# Reading an Interface, One Change at a Time: A Nanobody against a TetR Family Regulator

The target is a TetR family transcriptional regulator from Sphingomonadaceae, and the sequence shown may be only one domain of it. The binder is a nanobody of 119 residues. Both chains are numbered sequentially from their first residue, so the nanobody numbers follow no antibody scheme.

Target sequence: MKTIAIFSSLAALALTACDTPAEEPPVVEEKLGDYSAVGTEPGWAVDIKGEEIAFTSQSGNDFTLAVQRMKKTDDGWEVKGFSDRHNINIYITTGVECNDGMSDRVYADTVKIEASENGTLNGCGGAFTESDAGPSA

Starting nanobody: QVQLVESGGGLVQAGGSLRLSCGASGTIFIMDWMGWYRQASGKQRELVASIYSGGRTKYADSVKGRFTISRDNAKNTVYLQMNSLKPEDTAVYYCKAGRLDYPRWYWYWGQGTQVTVSS

Structure prediction before any mutation:
Amino acid sequence: MKTIAIFSSLAALALTACDTPAEEPPVVEEKLGDYSAVGTEPGWAVDIKGEEIAFTSQSGNDFTLAVQRMKKTDDGWEVKGFSDRHNINIYITTGVECNDGMSDRVYADTVKIEASENGTLNGCGGAFTESDAGPSA
Amino acid sequence: QVQLVESGGGLVQAGGSLRLSCGASGTIFIMDWMGWYRQASGKQRELVASIYSGGRTKYADSVKGRFTISRDNAKNTVYLQMNSLKPEDTAVYYCKAGRLDYPRWYWYWGQGTQVTVSS
Repeated sequence: MKTIAIFSSLAALALTACDTPAEEPPVVEEKLGDYSAVGTEPGWAVDIKGEEIAFTSQSGNDFTLAVQRMKKTDDGWEVKGFSDRHNINIYITTGVECNDGMSDRVYADTVKIEASENGTLNGCGGAFTESDAGPSA
Repeated sequence: QVQLVESGGGLVQAGGSLRLSCGASGTIFIMDWMGWYRQASGKQRELVASIYSGGRTKYADSVKGRFTISRDNAKNTVYLQMNSLKPEDTAVYYCKAGRLDYPRWYWYWGQGTQVTVSS
């Protein structure tokens, strides 16, 4: 496949280059994009928009952090943020469908969060399917 | 705006019963989560019981077997049946409701109702 030789896609990334030589073409930066997740025991929400993580919880431990790391993993994504007072790790397992335990909604992804003041939180993320064609006003 | 209104608090002898009610008004949406917290004097507020719109419940260990939470979705109302009341159940009881409008939770609090259990 000749187009893989297109060098222009290779920024000076901290490339591994080299797992097996052939299986790692020039690194293309994948991005998660805007992403949201929620949980229901306890209630929490995270909203990743741009390079900002907004976290809210039923207990009121709300904060906003800059994204410090966003990494594609074999199973999904890992997003980390931290400041002097807060640390959050967000682990997204893409394609493992998730029900929020309160409704018939089925979310595309399963999410685990580790937050310094909340501990481990479990929930769902991404788009959900729900046929709610309620009448307009 | 959503408003939560509690009722049913009062003074009761130990071993007695009370039933709390809390109705949500000012919205066309059924609350996804409704629950009761309590705060005894000098203590932190604690979750007592909760119920989802689909009926799943959760209870604090201290009230299991004595308290029952239920809801009427058509009335957007949550109830707490409190049986076998003890003096340590004395607290201000607060209704809380939540609506998930993904990706955001909206939380609402009632004003609280006093429950006093005398020995």

Every structure and every outcome here is computed: no laboratory affinity measurement supports the verdicts, which are predictions.

In the starting model, the nanobody sits against strands and loops of the target. From CDR1, the binder's W33 lies on the target's Q58 and D32 touches M102. From CDR2, Y52 meets T40 and M102, while R56 forms a salt bridge with E41 and hydrogen-bonds to the backbone of G101. CDR3 does much of the rest. L100 rests on V38 and M102, Y102 covers S36, A37, V38, Y107 and F128, P103 touches S36 and D47, W105 lies along W44, A45 and M102, and W107 covers G43 and Q58. G54, in CDR2, has no side chain and makes only marginal contact with M102.

Each variant below is compared with the working design, meaning the best one so far. Try to answer each problem before reading its solution.

## D32P + L100N + W107F

Problem: Indicate whether D32P + L100N + W107F raises, lowers, or preserves binding to the target. In the starting design, D32 touches the target's M102, L100 sits on V38 and M102, and W107 covers G43 and Q58.

Solution: Lowers it, and by a wide margin, according to the prediction. The model finds no placement it trusts, so there are no new contacts to read. Asparagine puts a polar group where leucine met the hydrophobic V38 and M102, which may contribute, but three changes came together and none can be singled out. The starting design remains the working design.

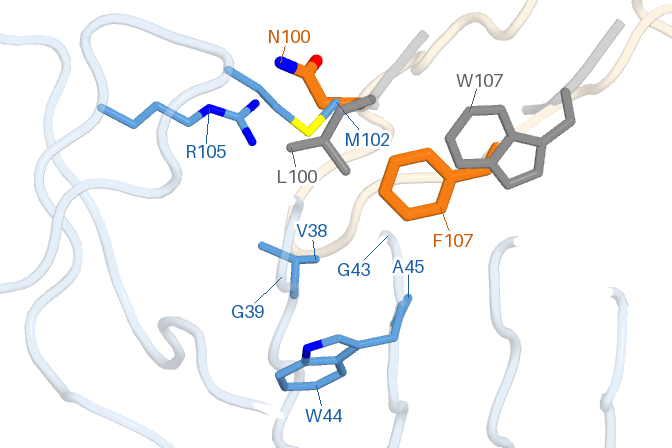
Close-up of L100N and W107F near the target's V38, G43, W44 and M102, with old side chains in gray, new ones in orange and target residues in blue. Each close-up shows one of several predicted models, with close polar atoms joined by dashes; the description keeps to bonds found in a majority of the models.

## G54R

Problem: Is the interaction with the target likely to be reinforced by G54R? The glycine in CDR2 offers no side chain and only grazes the target's M102.

Solution: Yes, likely reinforced; the predicted gain is plain. R54 now contacts the target's S103 and forms a salt bridge with D104, and the binder's W105 also picks up contact with T40. The likely reason is charge: a positive side chain meets a negative one where the binder had almost nothing. G54R is carried forward into the working design.

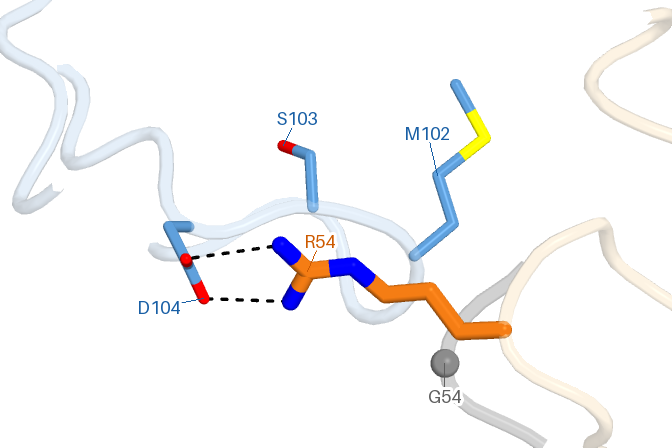
Close-up of G54R near the target's M102, S103 and D104.

## M31F + R54G + R56S

Problem: I wonder if you could help me understand the effect of M31F + R54G + R56S on how well the binder recognises the target. M31, in CDR1, has no steady contact with it. R54 holds S103 and D104, and R56 pairs with E41 and hydrogen-bonds to the backbone of G101.

Solution: Recognition suffers badly in the prediction, and the model offers no dependable pose. The variant removes two arginines, and with them two salt bridges to acidic target residues, which plausibly matters. The trial cannot divide the blame among its three changes. The working design stays as it was.

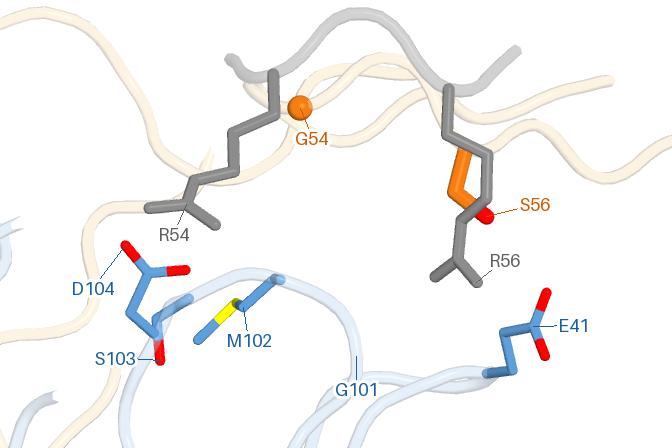
Close-up of R54G and R56S near the target's E41, G101, S103 and D104.

## W105F

Problem: Would W105F strengthen how the binder grips the target? W105, in CDR3, lies against the target's T40, G43, W44 and M102, and its side chain hydrogen-bonds to the backbone of G39 and W44.

Solution: No, it weakens the predicted grip, and severely. No confident arrangement emerges, so the new ring's contacts are unknown. Phenylalanine is aromatic too, but smaller than tryptophan, and probably covers less of this surface. W105 stays in the working design.

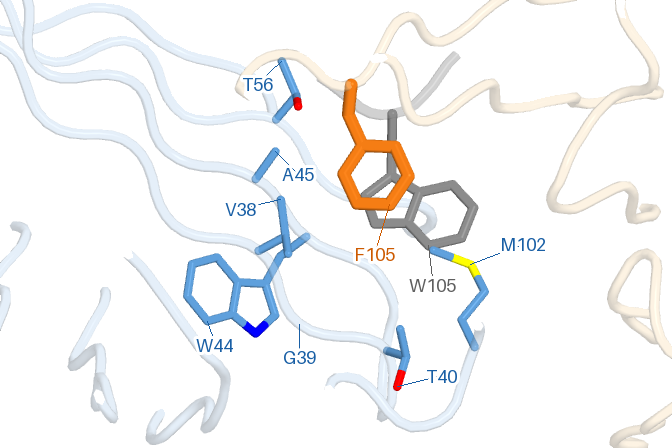
Close-up of W105F near the target's G39, T40, W44 and M102.

## R56Y

Problem: Indicate whether R56Y raises, lowers, or preserves binding to the target. R56, in CDR2, forms a salt bridge with the target's E41 and hydrogen-bonds to the backbone of G101.

Solution: Lowers it, with a large predicted loss and no reliable pose. Tyrosine is sizeable and can hydrogen-bond, but it carries no positive charge to pair with E41, which is the likeliest reason. The working design keeps R56.

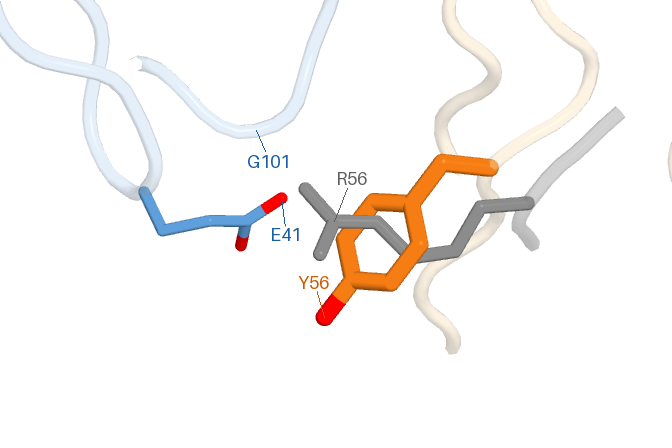
Close-up of R56Y near the target's E41 and G101.

## L100F

Problem: Is the interaction with the target likely to be reinforced by L100F? L100, in CDR3, rests on the target's V38 and M102.

Solution: Yes, likely reinforced, with a plain predicted improvement. F100 keeps V38 and M102 and adds R105, while the binder's R56 gains hydrogen bonds to T40, at both its backbone and its side chain. There are costs: D32 loses M102, and Y102 loses A37 and its hydrogen bond to the backbone of S36. The larger hydrophobic ring probably covers more of the target. L100F joins G54R in the working design.

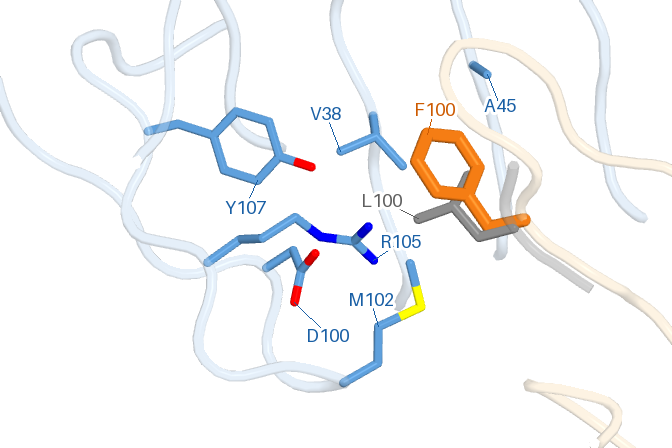
Close-up of L100F near the target's V38, M102 and R105.

## P103F

Problem: I wonder if you could help me understand the effect of P103F on how well the binder recognises the target. P103, in CDR3, touches only the target's D47.

Solution: Recognition suffers, and the predicted drop is large, even though F103 reaches S36, A37, V38, Y107, G125 and F128. Elsewhere, the binder's R54 loses S103 and its salt bridge with D104, and R56 gives up its hydrogen bond to the backbone of T40. Gains and losses point in opposite directions, so the contacts alone do not explain the size of the fall. P103 stays for now.

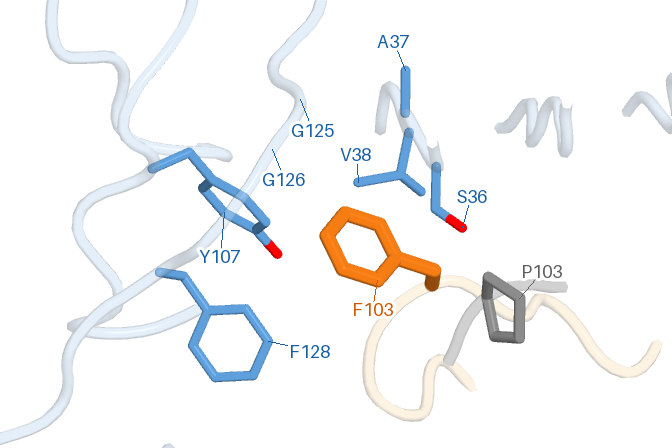
Close-up of P103F near the target's S36, A37, V38, Y107 and F128.

## Y102S

Problem: Would Y102S strengthen how the binder grips the target? Y102, in CDR3, lies on the target's S36 and F128.

Solution: No, the grip is predicted to be far weaker, and the binder shifts on the target. S102 hydrogen-bonds to R105 and Y107, but R54 loses S103 and D104. Serine is small and polar, so it probably cannot replace the aromatic cover over F128. The working design keeps Y102.

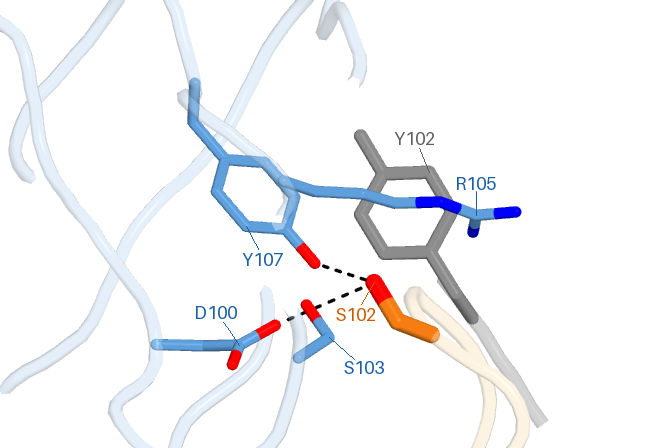
Close-up of Y102S near the target's R105 and Y107, with the old binder laid onto the new pose.

## R56A

Problem: Indicate whether R56A raises, lowers, or preserves binding to the target. In the working design, R56 lies against the target's E41 and hydrogen-bonds to T40 and to the backbone of G101.

Solution: Lowers it, again by a wide predicted margin, and no trustworthy pose is found. Alanine has neither the charge nor the hydrogen-bonding groups of arginine. Since tyrosine also failed here in the prediction, the missing positive charge is a reason that fits both. R56 remains.

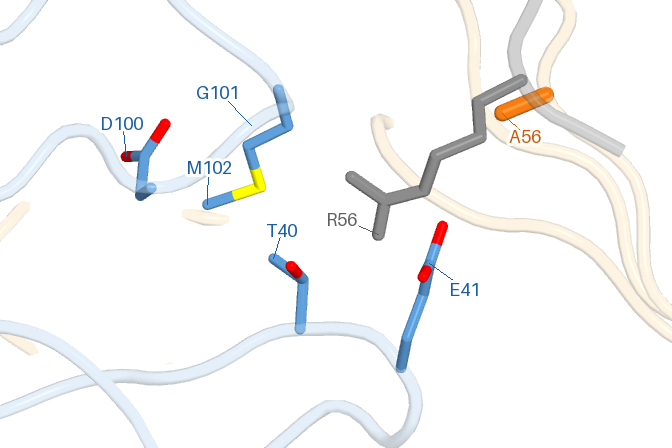
Close-up of R56A near the target's T40, E41 and G101.

## W105Y

Problem: Is the interaction with the target likely to be reinforced by W105Y? W105 covers the target's G43, W44, A45 and M102, with side-chain hydrogen bonds to the backbone of G39 and W44.

Solution: No, likely undermined, and heavily so in the prediction; the model cannot settle the complex. Unlike phenylalanine, tyrosine can still hydrogen-bond through its side chain. What the two share is a smaller ring system than tryptophan's, so lost coverage is the inference that fits both. The working design is unchanged.

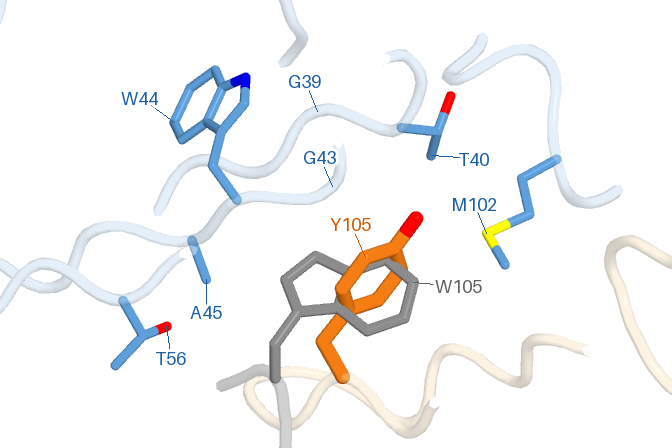
Close-up of W105Y near the target's G39, G43, W44, A45 and M102.

## W107I

Problem: I wonder if you could help me understand the effect of W107I on how well the binder recognises the target. W107, in CDR3, covers the target's G43, S57 and Q58 and hydrogen-bonds to the backbone of S57.

Solution: Recognition suffers greatly in the prediction, and the binder adopts a different pose. I107 now touches T40 and M102, and its own backbone hydrogen-bonds to Q58. Isoleucine is hydrophobic, but it lacks tryptophan's broad aromatic surface and its side-chain hydrogen bond, which probably matters here. W107 stays.

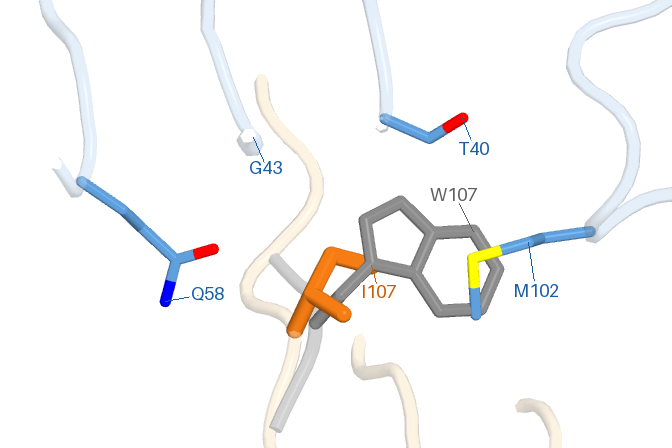
Close-up of W107I near the target's T40, G43, Q58 and M102, with the old binder laid onto the new pose.

## W33S

Problem: Would W33S strengthen how the binder grips the target? W33, in CDR1, lies on the target's Q58.

Solution: No, it is predicted to weaken the grip drastically, leaving no pose to rely on. Serine is far smaller than tryptophan and probably leaves Q58 largely uncovered. The working design keeps W33.

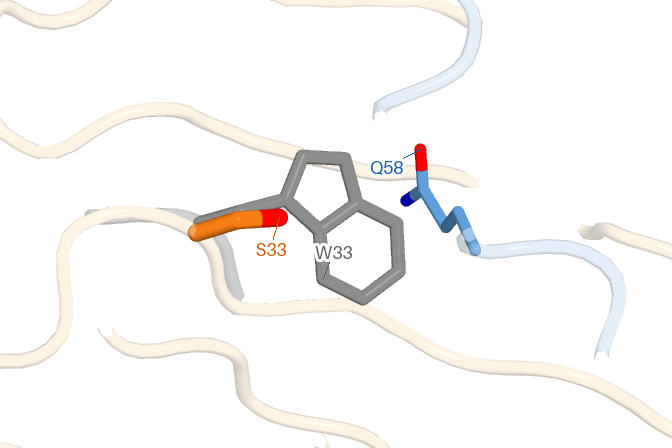
Close-up of W33S near the target's Q58.

## R54I + Y102I + P103F

Problem: Indicate whether R54I + Y102I + P103F raises, lowers, or preserves binding to the target. R54 contacts the target's M102, S103 and P135 and forms a salt bridge with D104. Y102 lies on S36 and F128, and P103 touches D47.

Solution: Raises it, with a plain predicted gain. I54 keeps M102 but gives up the salt bridge, and I102 hardly meets the target beyond a graze of D47. F103 takes over S36 and F128 and adds A37, V38 and Y107. The phenylalanine probably supplies the hydrophobic cover that Y102 gave, yet P103F failed by itself, so the credit belongs to the combination. All three changes enter the working design.

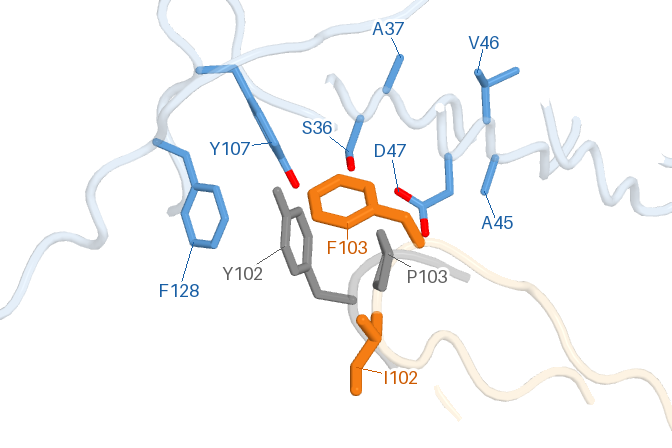
Close-up of Y102I and P103F near the target's S36, A37, D47, Y107 and F128.

## I54L + W105V + W107S

Problem: Is the interaction with the target likely to be reinforced by I54L + W105V + W107S? I54 touches the target's M102, W105 covers G43, W44, A45 and M102, and W107 lies on S57 and Q58.

Solution: No, likely undermined, with a large predicted loss and no confident pose. Two broad aromatic side chains give way to much smaller ones, a plausible cause, although the trial cannot separate them or judge I54L. The working design holds.

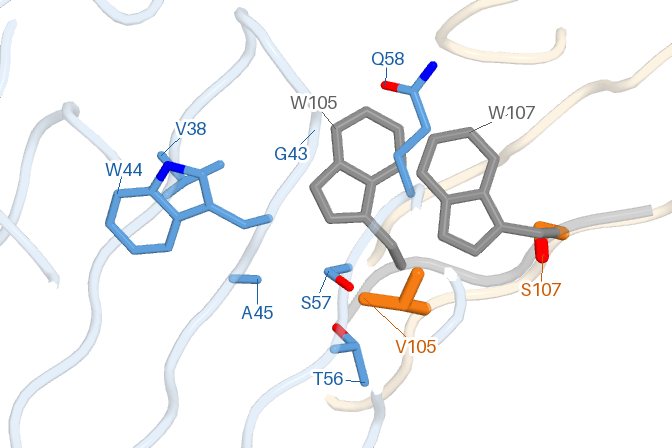
Close-up of W105V and W107S near the target's G43, W44, A45, S57 and Q58, with the variant laid onto the earlier design's pose.

## I54R

Problem: I wonder if you could help me understand the effect of I54R on how well the binder recognises the target. I54 sits on the target's M102, and this change brings back the arginine carried earlier.

Solution: Recognition suffers, by a wide predicted margin, and the pose shifts. R54 only skims M102 and S103 and does not recover its salt bridge with D104, while R56 loses its hydrogen bonds to T40 and G101. Those losses probably contribute. Arginine helped here when Y102 and P103 were its neighbours in CDR3, so the preference appears to depend on context. I54 stays.

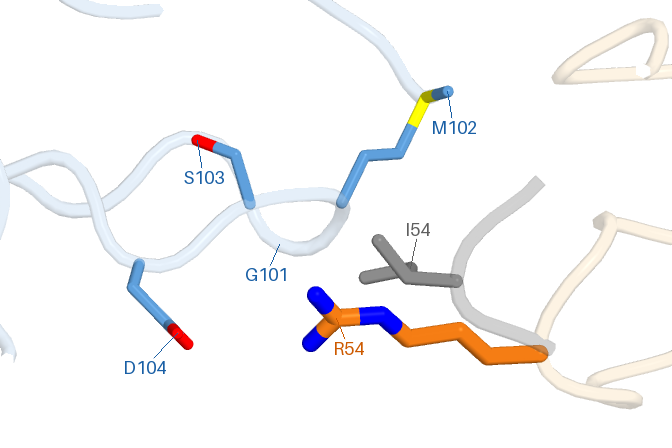
Close-up of I54R near the target's M102, S103 and D104.

## The Best Design

The best design overall carries G54I + L100F + Y102I + P103F relative to the start, and is predicted to bind far better.

Final nanobody: QVQLVESGGGLVQAGGSLRLSCGASGTIFIMDWMGWYRQASGKQRELVASIYSIGRTKYADSVKGRFTISRDNAKNTVYLQMNSLKPEDTAVYYCKAGRFDIFRWYWYWGQGTQVTVSS

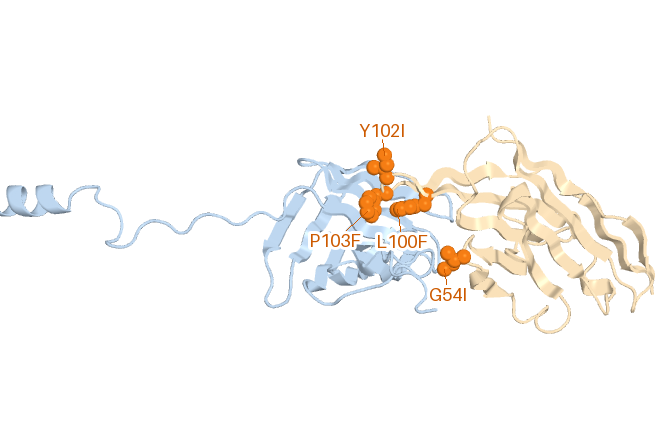
The whole final complex, with the target in pale blue, the binder in pale orange and the side chains that differ from the start as orange spheres.

## What This Target Wants from a Binder

The predictions favor a positive charge at binder position 56, where arginine meets the target's E41 and hydrogen-bonds around T40 and G101. Tyrosine and alanine each fail there alone, so neutral replacements are best avoided.

They also favor tryptophan at 105, over the target's G43, W44, A45 and M102; even phenylalanine and tyrosine fall far short. Tryptophan is likewise preferred at 107, by S57 and Q58, where isoleucine fails alone, and at 33, on Q58, where only serine was tried.

At 100, a large hydrophobic side chain suits V38 and M102, and phenylalanine improves on leucine. Asparagine appeared only within a losing group, so its own effect is unknown.

Positions 54, 102 and 103 are best treated as a set. Phenylalanine at 103 covers the surface from S36 to F128, but it pays off only alongside isoleucine at 54 and 102. With those CDR3 changes in place, arginine at 54 is strongly disfavored, though it beat glycine earlier. Serine at 102 did badly while proline was at 103, and isoleucine at 102 was never tested alone.

The broader lesson is to keep the arginine and the three tryptophans, add hydrophobic cover where the target is hydrophobic, and retest neighbours together, because a side chain that gains contacts can still lose overall.